# Reshaping a minibinder against a peptidase A2 domain

The target is a peptidase A2 domain-containing protein: MGLIYKEMELRGPKGGRRFKALMDTGASESFIRATEARLIARPFKMAEPITLELGKGKIKADRIIFANVQLDGYRLHWTFIVISGLSEEVIVGADFFQRWKIKLDPETEKVIIDPKALRIKLTKNKVS

The starting design is a 63-residue minibinder: MLTVEEKIELLEKEGRKALAEFMRIMGPDGKQFERILSAFAGLSDEEVAEIAEEELKVWRESQ

This is the structural model for those sequences.
Amino acid sequence: MGLIYKEMELRGPKGGRRFKALMDTGASESFIRATEARLIARPFKMAEPITLELGKGKIKADRIIFANVQLDGYRLHWTFIVISGLSEEVIVGADFFQRWKIKLDPETEKVIIDPKALRIKLTKNKVS
Amino acid sequence: MLTVEEKIELLEKEGRKALAEFMRIMGPDGKQFERILSAFAGLSDEEVAEIAEEELKVWRESQ
């Protein structure tokens, strides 16, 4: 009860697509279904696979993508673990919420971000 | 334990300039830093530079 879905645009080297994303603070990681991931990027194979607990048991995942994320007017970025047969197109987990200091308003279902959290400190590249 | 910024500086000192630049633009936390390293493990510096350039083009165009 109380599942929150947001439409998110994810962009990678192959282009951008809008996906239905489950906002899941109970998931420790963020995921994208393999078929959806391949629409926007070529997944990277990780040398160190991750063991995950998803739904019916443990799985190993060894693919990720990098994506530009547009969510509720904010432009963010994240790495998503690629899962074959994921039940959702995209799952946004606690790692994303913690990185960007995002809160979900349960009444409006809007994302709330402190503007200072959106700044990335690029010390050498920005100063030169 | 090294900070993410210190780890990025080590990548530069080791000659991994393209990877270091990618990390600075992405701005990862510690967990995400290790995921990116794992994704690029075993690739030559030239291969990383090619892949990183393709990914960074997406970020530049979306700004």
């Amino acid at each position: 009860m109380g599942l929150i879905y947001k439409e998110m645009e994810l962009r990678g080297p192959k282009g951008g697509r809008r996906f239905k994303a489950l906002m899941d603070t109970g998931a420790s990681e963020s995921f994208i279904r393999a078929t959806e991931a391949r629409l926007i990027a070529r997944p990277f194979k990780m040398a160190e696979p991750i063991t995950l607990e998803l739904g019916k048991g443990k799985i190993k995942a060894d693919r990720i993508i990098f994506a530009n994320v547009q969510l509720d007017g904010y432009r963010l970025h994240w790495t998503f673990i690629v899962i074959s047969g994921l039940s959702e197109e995209v799952i946004v987990g606690a790692d994303f919420f913690q990185r960007w200091k995002i809160k979900l308003d349960p009444e409006t279902e809007k994302v709330i971000i402190d503007p200072k959290a959106l700044r990335i400190k690029l010390t050498k590249n920005k100063v030169s | 334990m090294l900070t993410v910024e210190e780890k990025i500086e080590l990548l530069e000192k080791e000659g991994r300039k393209a990877l270091a630049e990618f990390m600075r633009i992405m701005g990862p936390d510690g967990k995400q830093f290790e995921r990116i390293l794992s994704a690029f493990a075993g690739l030559s510096d030239e291969e990383v530079a090619e892949i990183a350039e393709e990914e960074l083009k997406v970020w530049r165009e979306s700004q």

The site centres on target strands carrying Ile64, Phe66, Asn68, His77, Trp78 and Thr79. Around them lie loops bearing Pro13, Glu29, Phe44 and Met46, and a helical stretch with Arg99 and Trp100. The binder faces this surface with its second, third and fourth helices.

Every structure and binding effect here is computed, and none is measured. Each mutant carries two replacements in the binder and is compared with the baseline, the best design so far.

## Methionine 26 to lysine, isoleucine 36 to lysine

What happens when helices 2 and 3 each gain a positive charge?

Result: The mutant is predicted to bind much worse, with no reliable pose. Both original side chains pack against target Phe66, so the lysines probably bring charge into an oily patch.

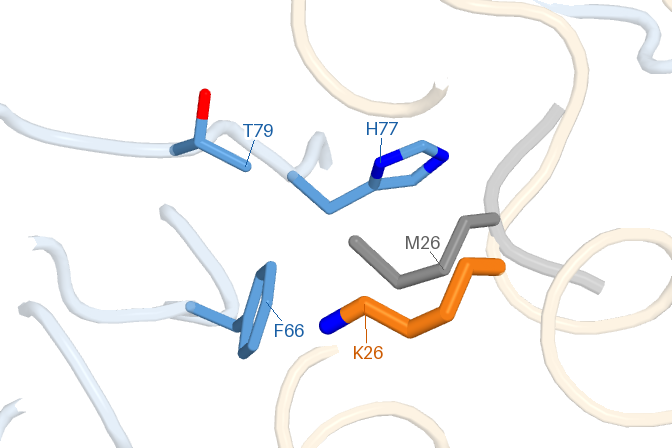
Methionine 26 to lysine, overlaid on the baseline pose near Phe66, His77 and Thr79, with the old side chain gray, the new orange and target residues blue. Only one of the repeated predictions is pictured each time, with dashes for its possible hydrogen bonds; the description keeps to bonds found in a majority of the models.

## Lysine 31 to arginine, glutamine 32 to phenylalanine

How do these neighbouring replacements in helix 3 fare?

Result: They are expected to reduce affinity sharply, leaving the binder's placement uncertain. Arginine could in principle keep Lys31's salt bridge to target Glu29, but phenylalanine cannot reproduce Gln32's hydrogen bond to target Thr79.

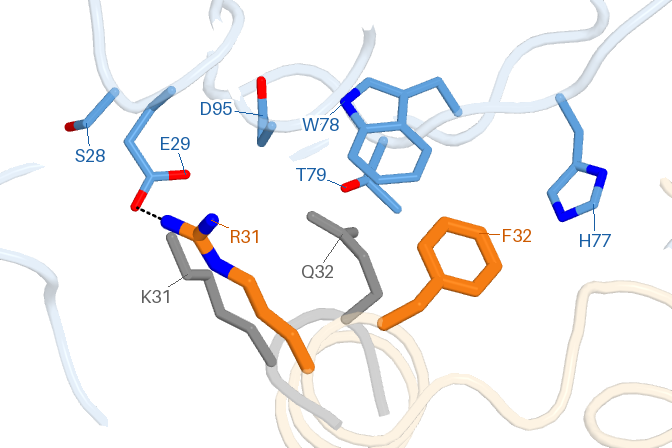
Lysine 31 to arginine and glutamine 32 to phenylalanine, with target Glu29, Trp78 and Thr79.

## Phenylalanine 22 to glutamine, alanine 39 to isoleucine

What follows from trading a ring in helix 2 for bulk in helix 3?

Result: The pair is predicted to be very damaging, and no dependable pose emerges. Phe22 rests on target Phe66, and Ala39 on target Phe44 and Ile64. Losing aromatic packing may be costly, though the two effects cannot be separated.

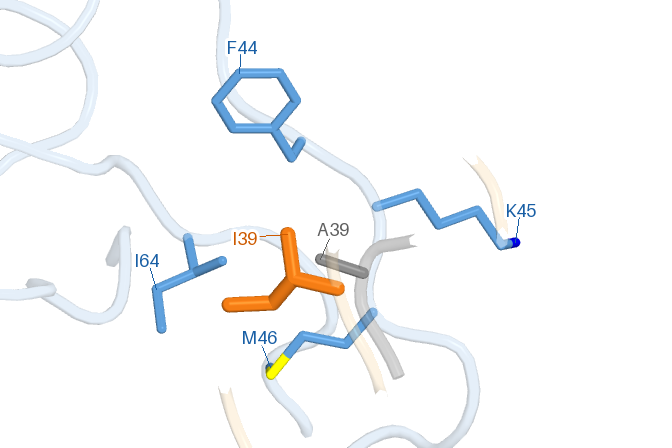
Alanine 39 to isoleucine, with target Phe44, Met46 and Ile64.

## Glutamate 21 to tryptophan, isoleucine 36 to leucine

How does a new ring combine with a change in branching?

Result: Binding is predicted to be worse, and the pose is unresolved. Glu21 has no lasting target contact, whereas Ile36 meets target Phe66. Leucine is equally oily, so shape may matter there.

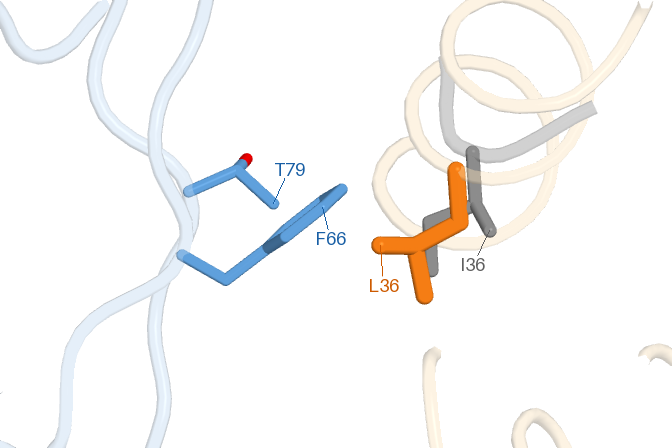
Isoleucine 36 to leucine, with target Phe66 and Thr79.

## Isoleucine 25 to alanine, glutamine 32 to leucine

What do a shorter side chain and a less polar one do?

Result: A large drop in affinity is expected, with no trustworthy pose. Ile25 only grazes target His77. Gln32 packs on target Trp78 and hydrogen-bonds to Thr79, and leucine could supply only the packing.

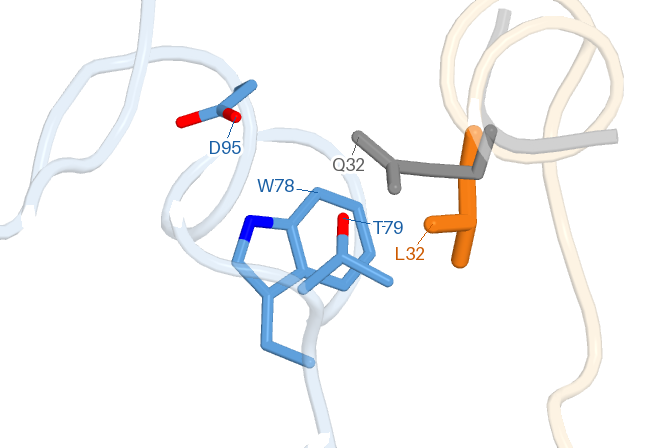
Glutamine 32 to leucine, with target Trp78, Thr79 and Asp95.

## Serine 38 to tyrosine, valine 58 to tyrosine

How does the binder respond to tyrosines in helices 3 and 4?

Result: It is predicted to bind worse and cannot be placed confidently. Ser38 hydrogen-bonds to the target backbone at Ala47 and Glu48, while Val58 lies against target Arg11, Gly12 and Pro13. Either spot may be too tight for a ring.

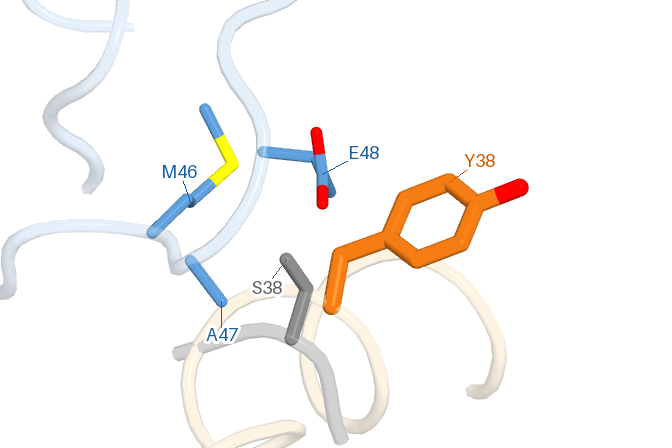
Serine 38 to tyrosine, with target Met46, Ala47 and Glu48.

## Isoleucine 36 to leucine, serine 62 to aspartate

What if Leu36 is paired with an acid near the binder's end?

Result: This is expected to reduce affinity, and the pose is uncertain. Ser62 hydrogen-bonds to target Asn68 and, through its backbone, Arg75. Aspartate may disturb that arrangement, or leucine may again fit poorly against target Phe66.

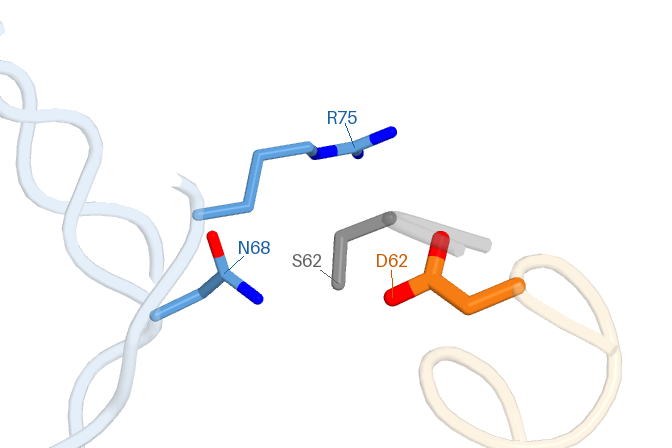
Serine 62 to aspartate, overlaid on the baseline pose near target Asn68 and Arg75.

## Glutamine 32 to tryptophan, glutamine 63 to aspartate

What is the effect of replacing both glutamines?

Result: The mutant is predicted to bind far worse, without a settled pose. Terminal Gln63 only brushes target Asn68 and Arg75. Suspicion falls on position 32, where another hydrophobic side chain displaces the amide that bonds to target Thr79.

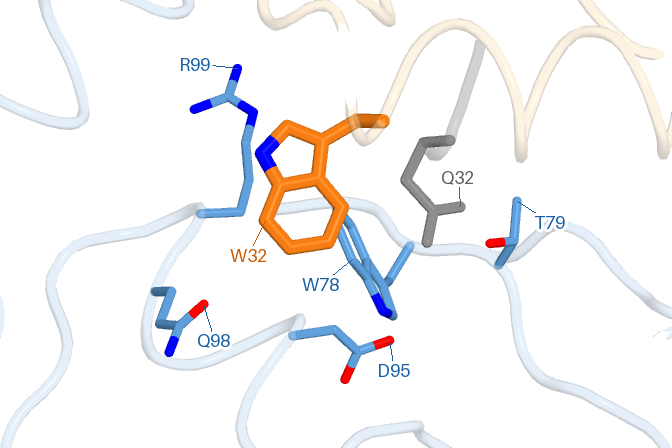
Glutamine 32 to tryptophan, with target Trp78, Thr79 and Arg99.

## Isoleucine 36 to phenylalanine, serine 38 to alanine

How does helix 3 handle gaining a ring and losing a hydroxyl?

Result: The changes are predicted to be severely damaging, leaving no clear pose. Phenylalanine may crowd target Phe66, and alanine lacks the hydroxyl that reaches the target backbone at Ala47 and Glu48.

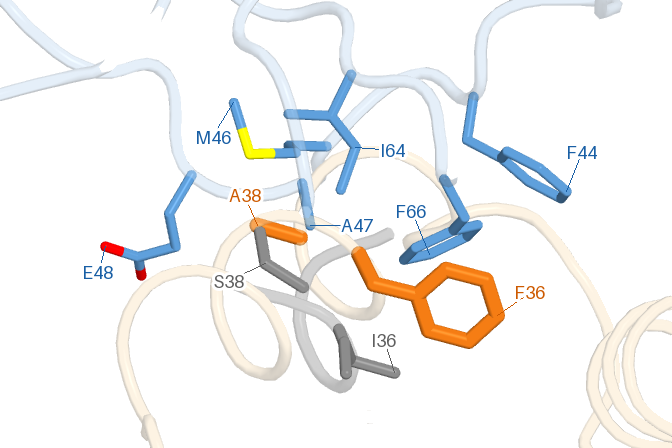
Isoleucine 36 to phenylalanine and serine 38 to alanine, overlaid on the baseline pose near target Ala47, Glu48 and Phe66.

## Arginine 24 to tyrosine, methionine 26 to isoleucine

What do these replacements late in helix 2 do?

Result: They are predicted to be tolerated with little change, so the baseline stays. Arg24 has no stable contact, and Tyr24 just grazes target Ile120 and Leu122. Position 26 shifts its packing from target Phe66 to His77, and binder Asp29 meets target Arg99.

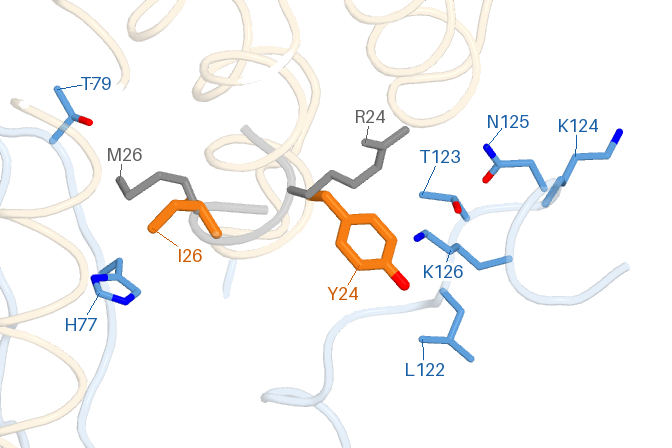
Arginine 24 to tyrosine and methionine 26 to isoleucine, with target His77, Thr79 and Leu122.

## Glycine 27 to glutamine, glutamate 55 to glutamine

What happens with new amides in a loop and in helix 4?

Result: The mutant is predicted to bind much better and becomes the baseline. Gln27 keeps glycine's backbone hydrogen bond to target Arg99 and adds packing on Trp100. Where Glu55 lies on target Pro13 and Phe66, Gln55 packs against and hydrogen-bonds to His77. A neutral amide may suit these largely nonpolar surroundings better than a charge. Binder Asp29 and Gln32 also gain packing on target Arg99 and Thr79, respectively.

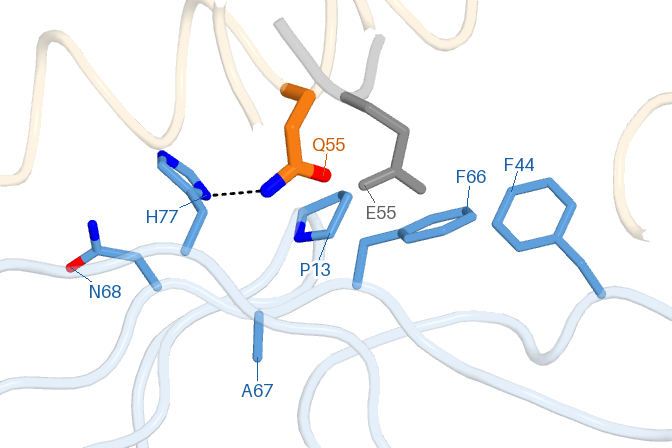
Glutamate 55 to glutamine, with target Pro13, Phe66 and His77.

## Arginine 35 to glutamate, phenylalanine 40 to glutamate

How do two acids in helix 3 fare?

Result: Affinity is expected to fall steeply, and no reliable pose remains. Arg35 forms a salt bridge with target Glu29, which glutamate would probably repel. The other replacement removes a ring that lies on target Phe44 and Phe66.

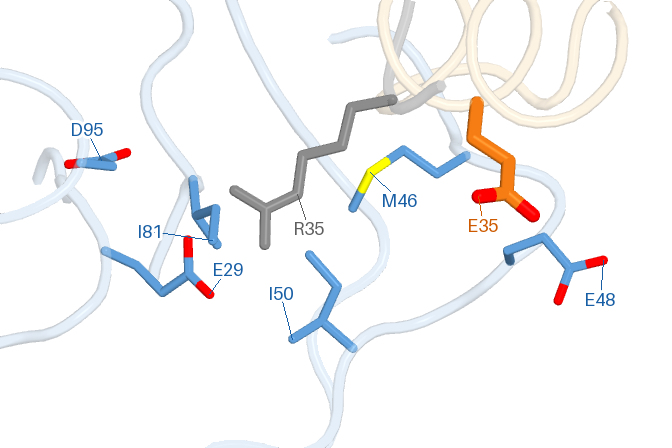
Arginine 35 to glutamate, overlaid on the baseline pose near target Glu29, Met46 and Ile50.

## Lysine 31 to tyrosine, isoleucine 36 to phenylalanine

And two aromatic rings in that helix?

Result: The design is predicted to bind much worse. Tyr31 offers target Glu29 a hydrogen bond in place of a salt bridge. Phe36 keeps target Phe66 and adds Thr79, but binder Ile25, Met26 and Gln27 lose their packing on target His77, Trp78 and Trp100, respectively. The extra bulk may lever that region away.

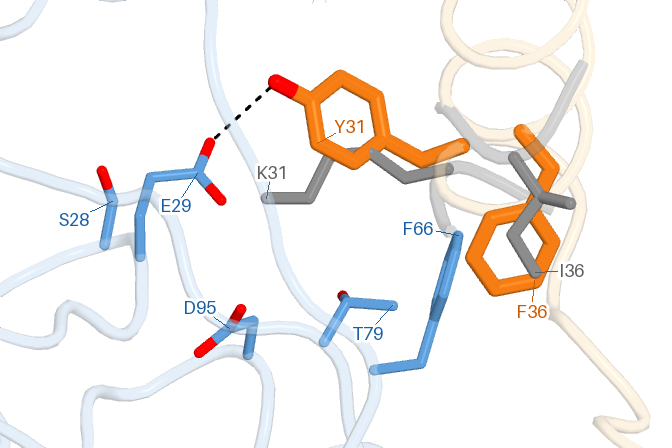
Lysine 31 to tyrosine and isoleucine 36 to phenylalanine, with target Glu29, Phe66 and Thr79.

## Alanine 39 to asparagine, glutamine 55 to asparagine

What does a pair of short amides do?

Result: It is predicted to be highly damaging, and the pose becomes doubtful. Asn39 puts a polar group where alanine touches target Ile64. Asn55, one carbon shorter than glutamine, may not reach target His77.

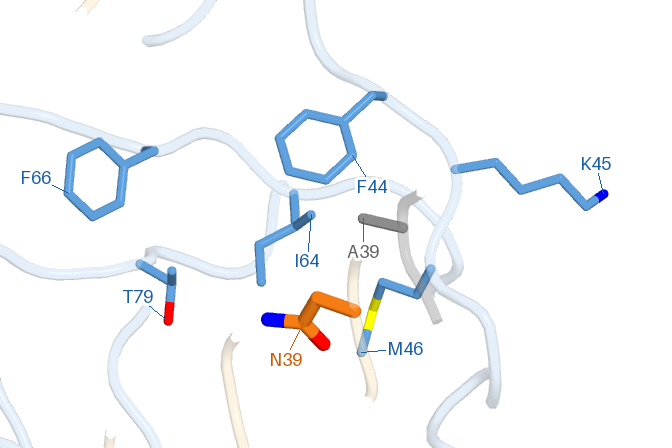
Alanine 39 to asparagine, with target Phe44, Ile64 and Phe66.

## Alanine 18 to serine, leucine 19 to arginine

What comes of making helix 2 more polar?

Result: This is expected to enhance affinity, and both replacements join the baseline. Neither position holds a target contact before or after. Binder Ile36 gains packing on target Thr79, but the contacts do not really explain the improvement.

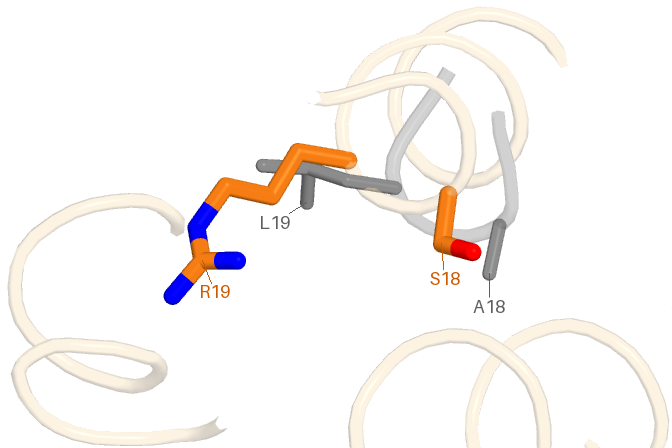
Alanine 18 to serine and leucine 19 to arginine, with no target residue near enough to draw.

## Isoleucine 25 to threonine, alanine 41 to glutamate

How do polar replacements in helices 2 and 3 compare?

Result: The mutant is predicted to bind worse. Thr25 still meets target His77, and Glu41 packs on target Ala47, which alanine only skims. Threonine's smaller oily surface may matter, but the contacts show no clear cause.

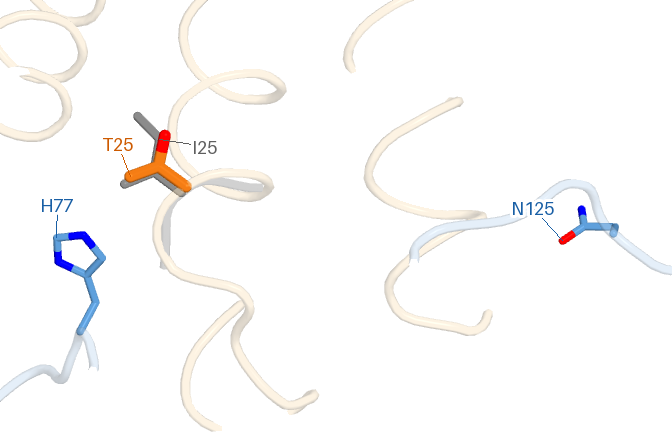
Isoleucine 25 to threonine, with target His77 and Asn125.

## Alanine 39 to isoleucine, isoleucine 51 to valine

What if helix 3 gains bulk while helix 4 sheds some?

Result: The pair is predicted to be advantageous and is carried forward. Position 39 moves from target Ile64 to Phe44, which Val51 still touches, so the two may share that ring more snugly. Binder Leu56 gains target Val127, while Arg35 loses target Ile50, and Ser38 loses Met46 and its backbone-to-backbone bond with Ala47. Ile39's earlier poor showing may therefore reflect its partner, Gln22, or the different baseline.

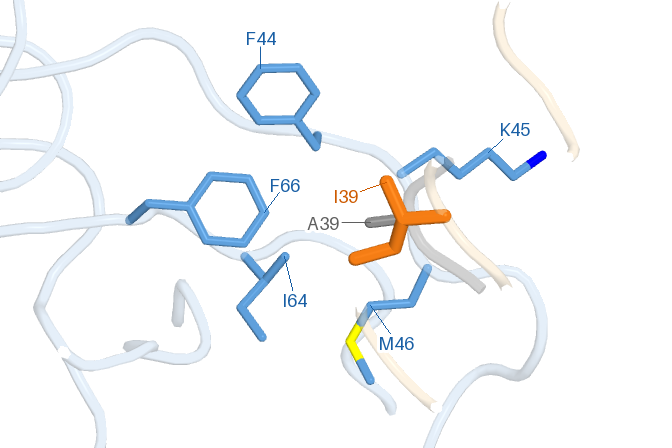
Alanine 39 to isoleucine, with target Phe44, Ile64 and Phe66.

## Glutamate 54 to aspartate, serine 62 to valine

How does helix 4 take a shorter acid and a branched side chain?

Result: Predicted binding is essentially unchanged, and the baseline stays. Position 54 still touches target Pro13. Val62 trades hydrogen bonds to target Asn68 and Arg75 for packing on both, and a new salt bridge from binder Glu61 to target Arg11 may help compensate.

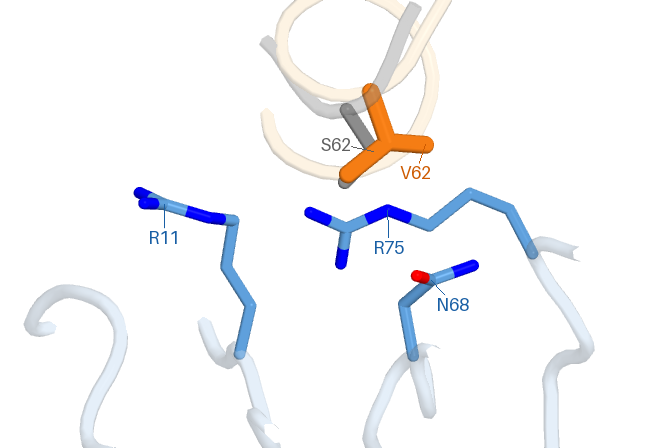
Serine 62 to valine, with target Arg11, Asn68 and Arg75.

## Arginine 35 to glutamate, glutamate 54 to asparagine

What follows when helix 3 gains an acid and helix 4 loses one?

Result: Far worse binding is predicted, with no convincing pose. Glu54 packs on target Pro13, but the likelier cause is reversing the charge that pairs with target Glu29.

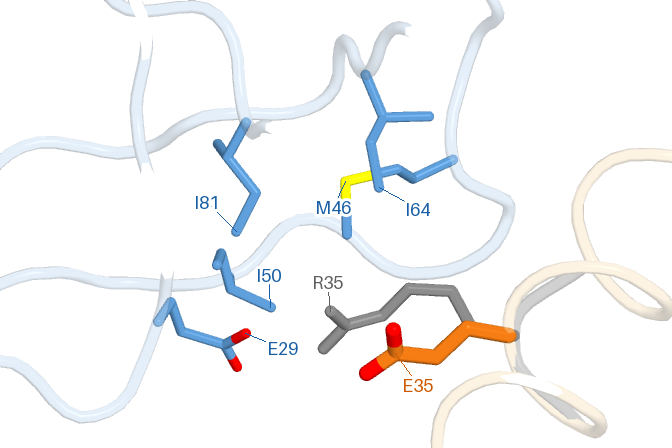
Arginine 35 to glutamate, overlaid on the baseline pose near target Glu29, Met46 and Ile50.

## What this target wants

The best design carries Ser18, Arg19, Gln27, Ile39, Val51 and Gln55. It is predicted to bind far better than the start, with a confidently modelled interface.

Its sequence is: MLTVEEKIELLEKEGRKSRAEFMRIMQPDGKQFERILSIFAGLSDEEVAEVAEEQLKVWRESQ

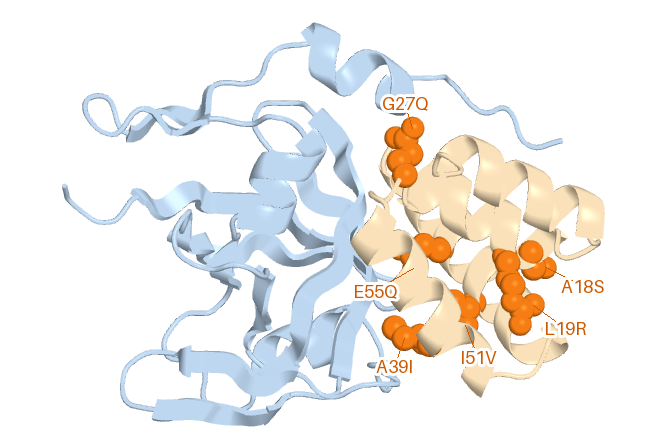
The final complex, with the target pale blue, the binder pale orange and changed side chains as orange spheres.

Because replacements come in pairs, individual preferences are inferences. The predictions favor a hydrophobic centre, with binder Phe22, Met26 and Ile36 on target Phe66, Ile25 on His77, and Ile39 and Val51 on Phe44. Binder Val58 covers the target's Pro13 loop, and Trp59 rests on His77.

Around that centre, they favor binder glutamines at 27, 32 and 55, hydrogen-bonding to target Arg99 (through the binder backbone), Thr79 and His77, respectively. Positive charges at binder positions 31 and 35 suit target Glu29, while positions 24, 26, 54 and 62 allow some variation.

They disfavor an acid at binder position 35, hydrophobic replacements for Gln32, charges in the oily centre, and lysine, leucine or phenylalanine in place of Ile36.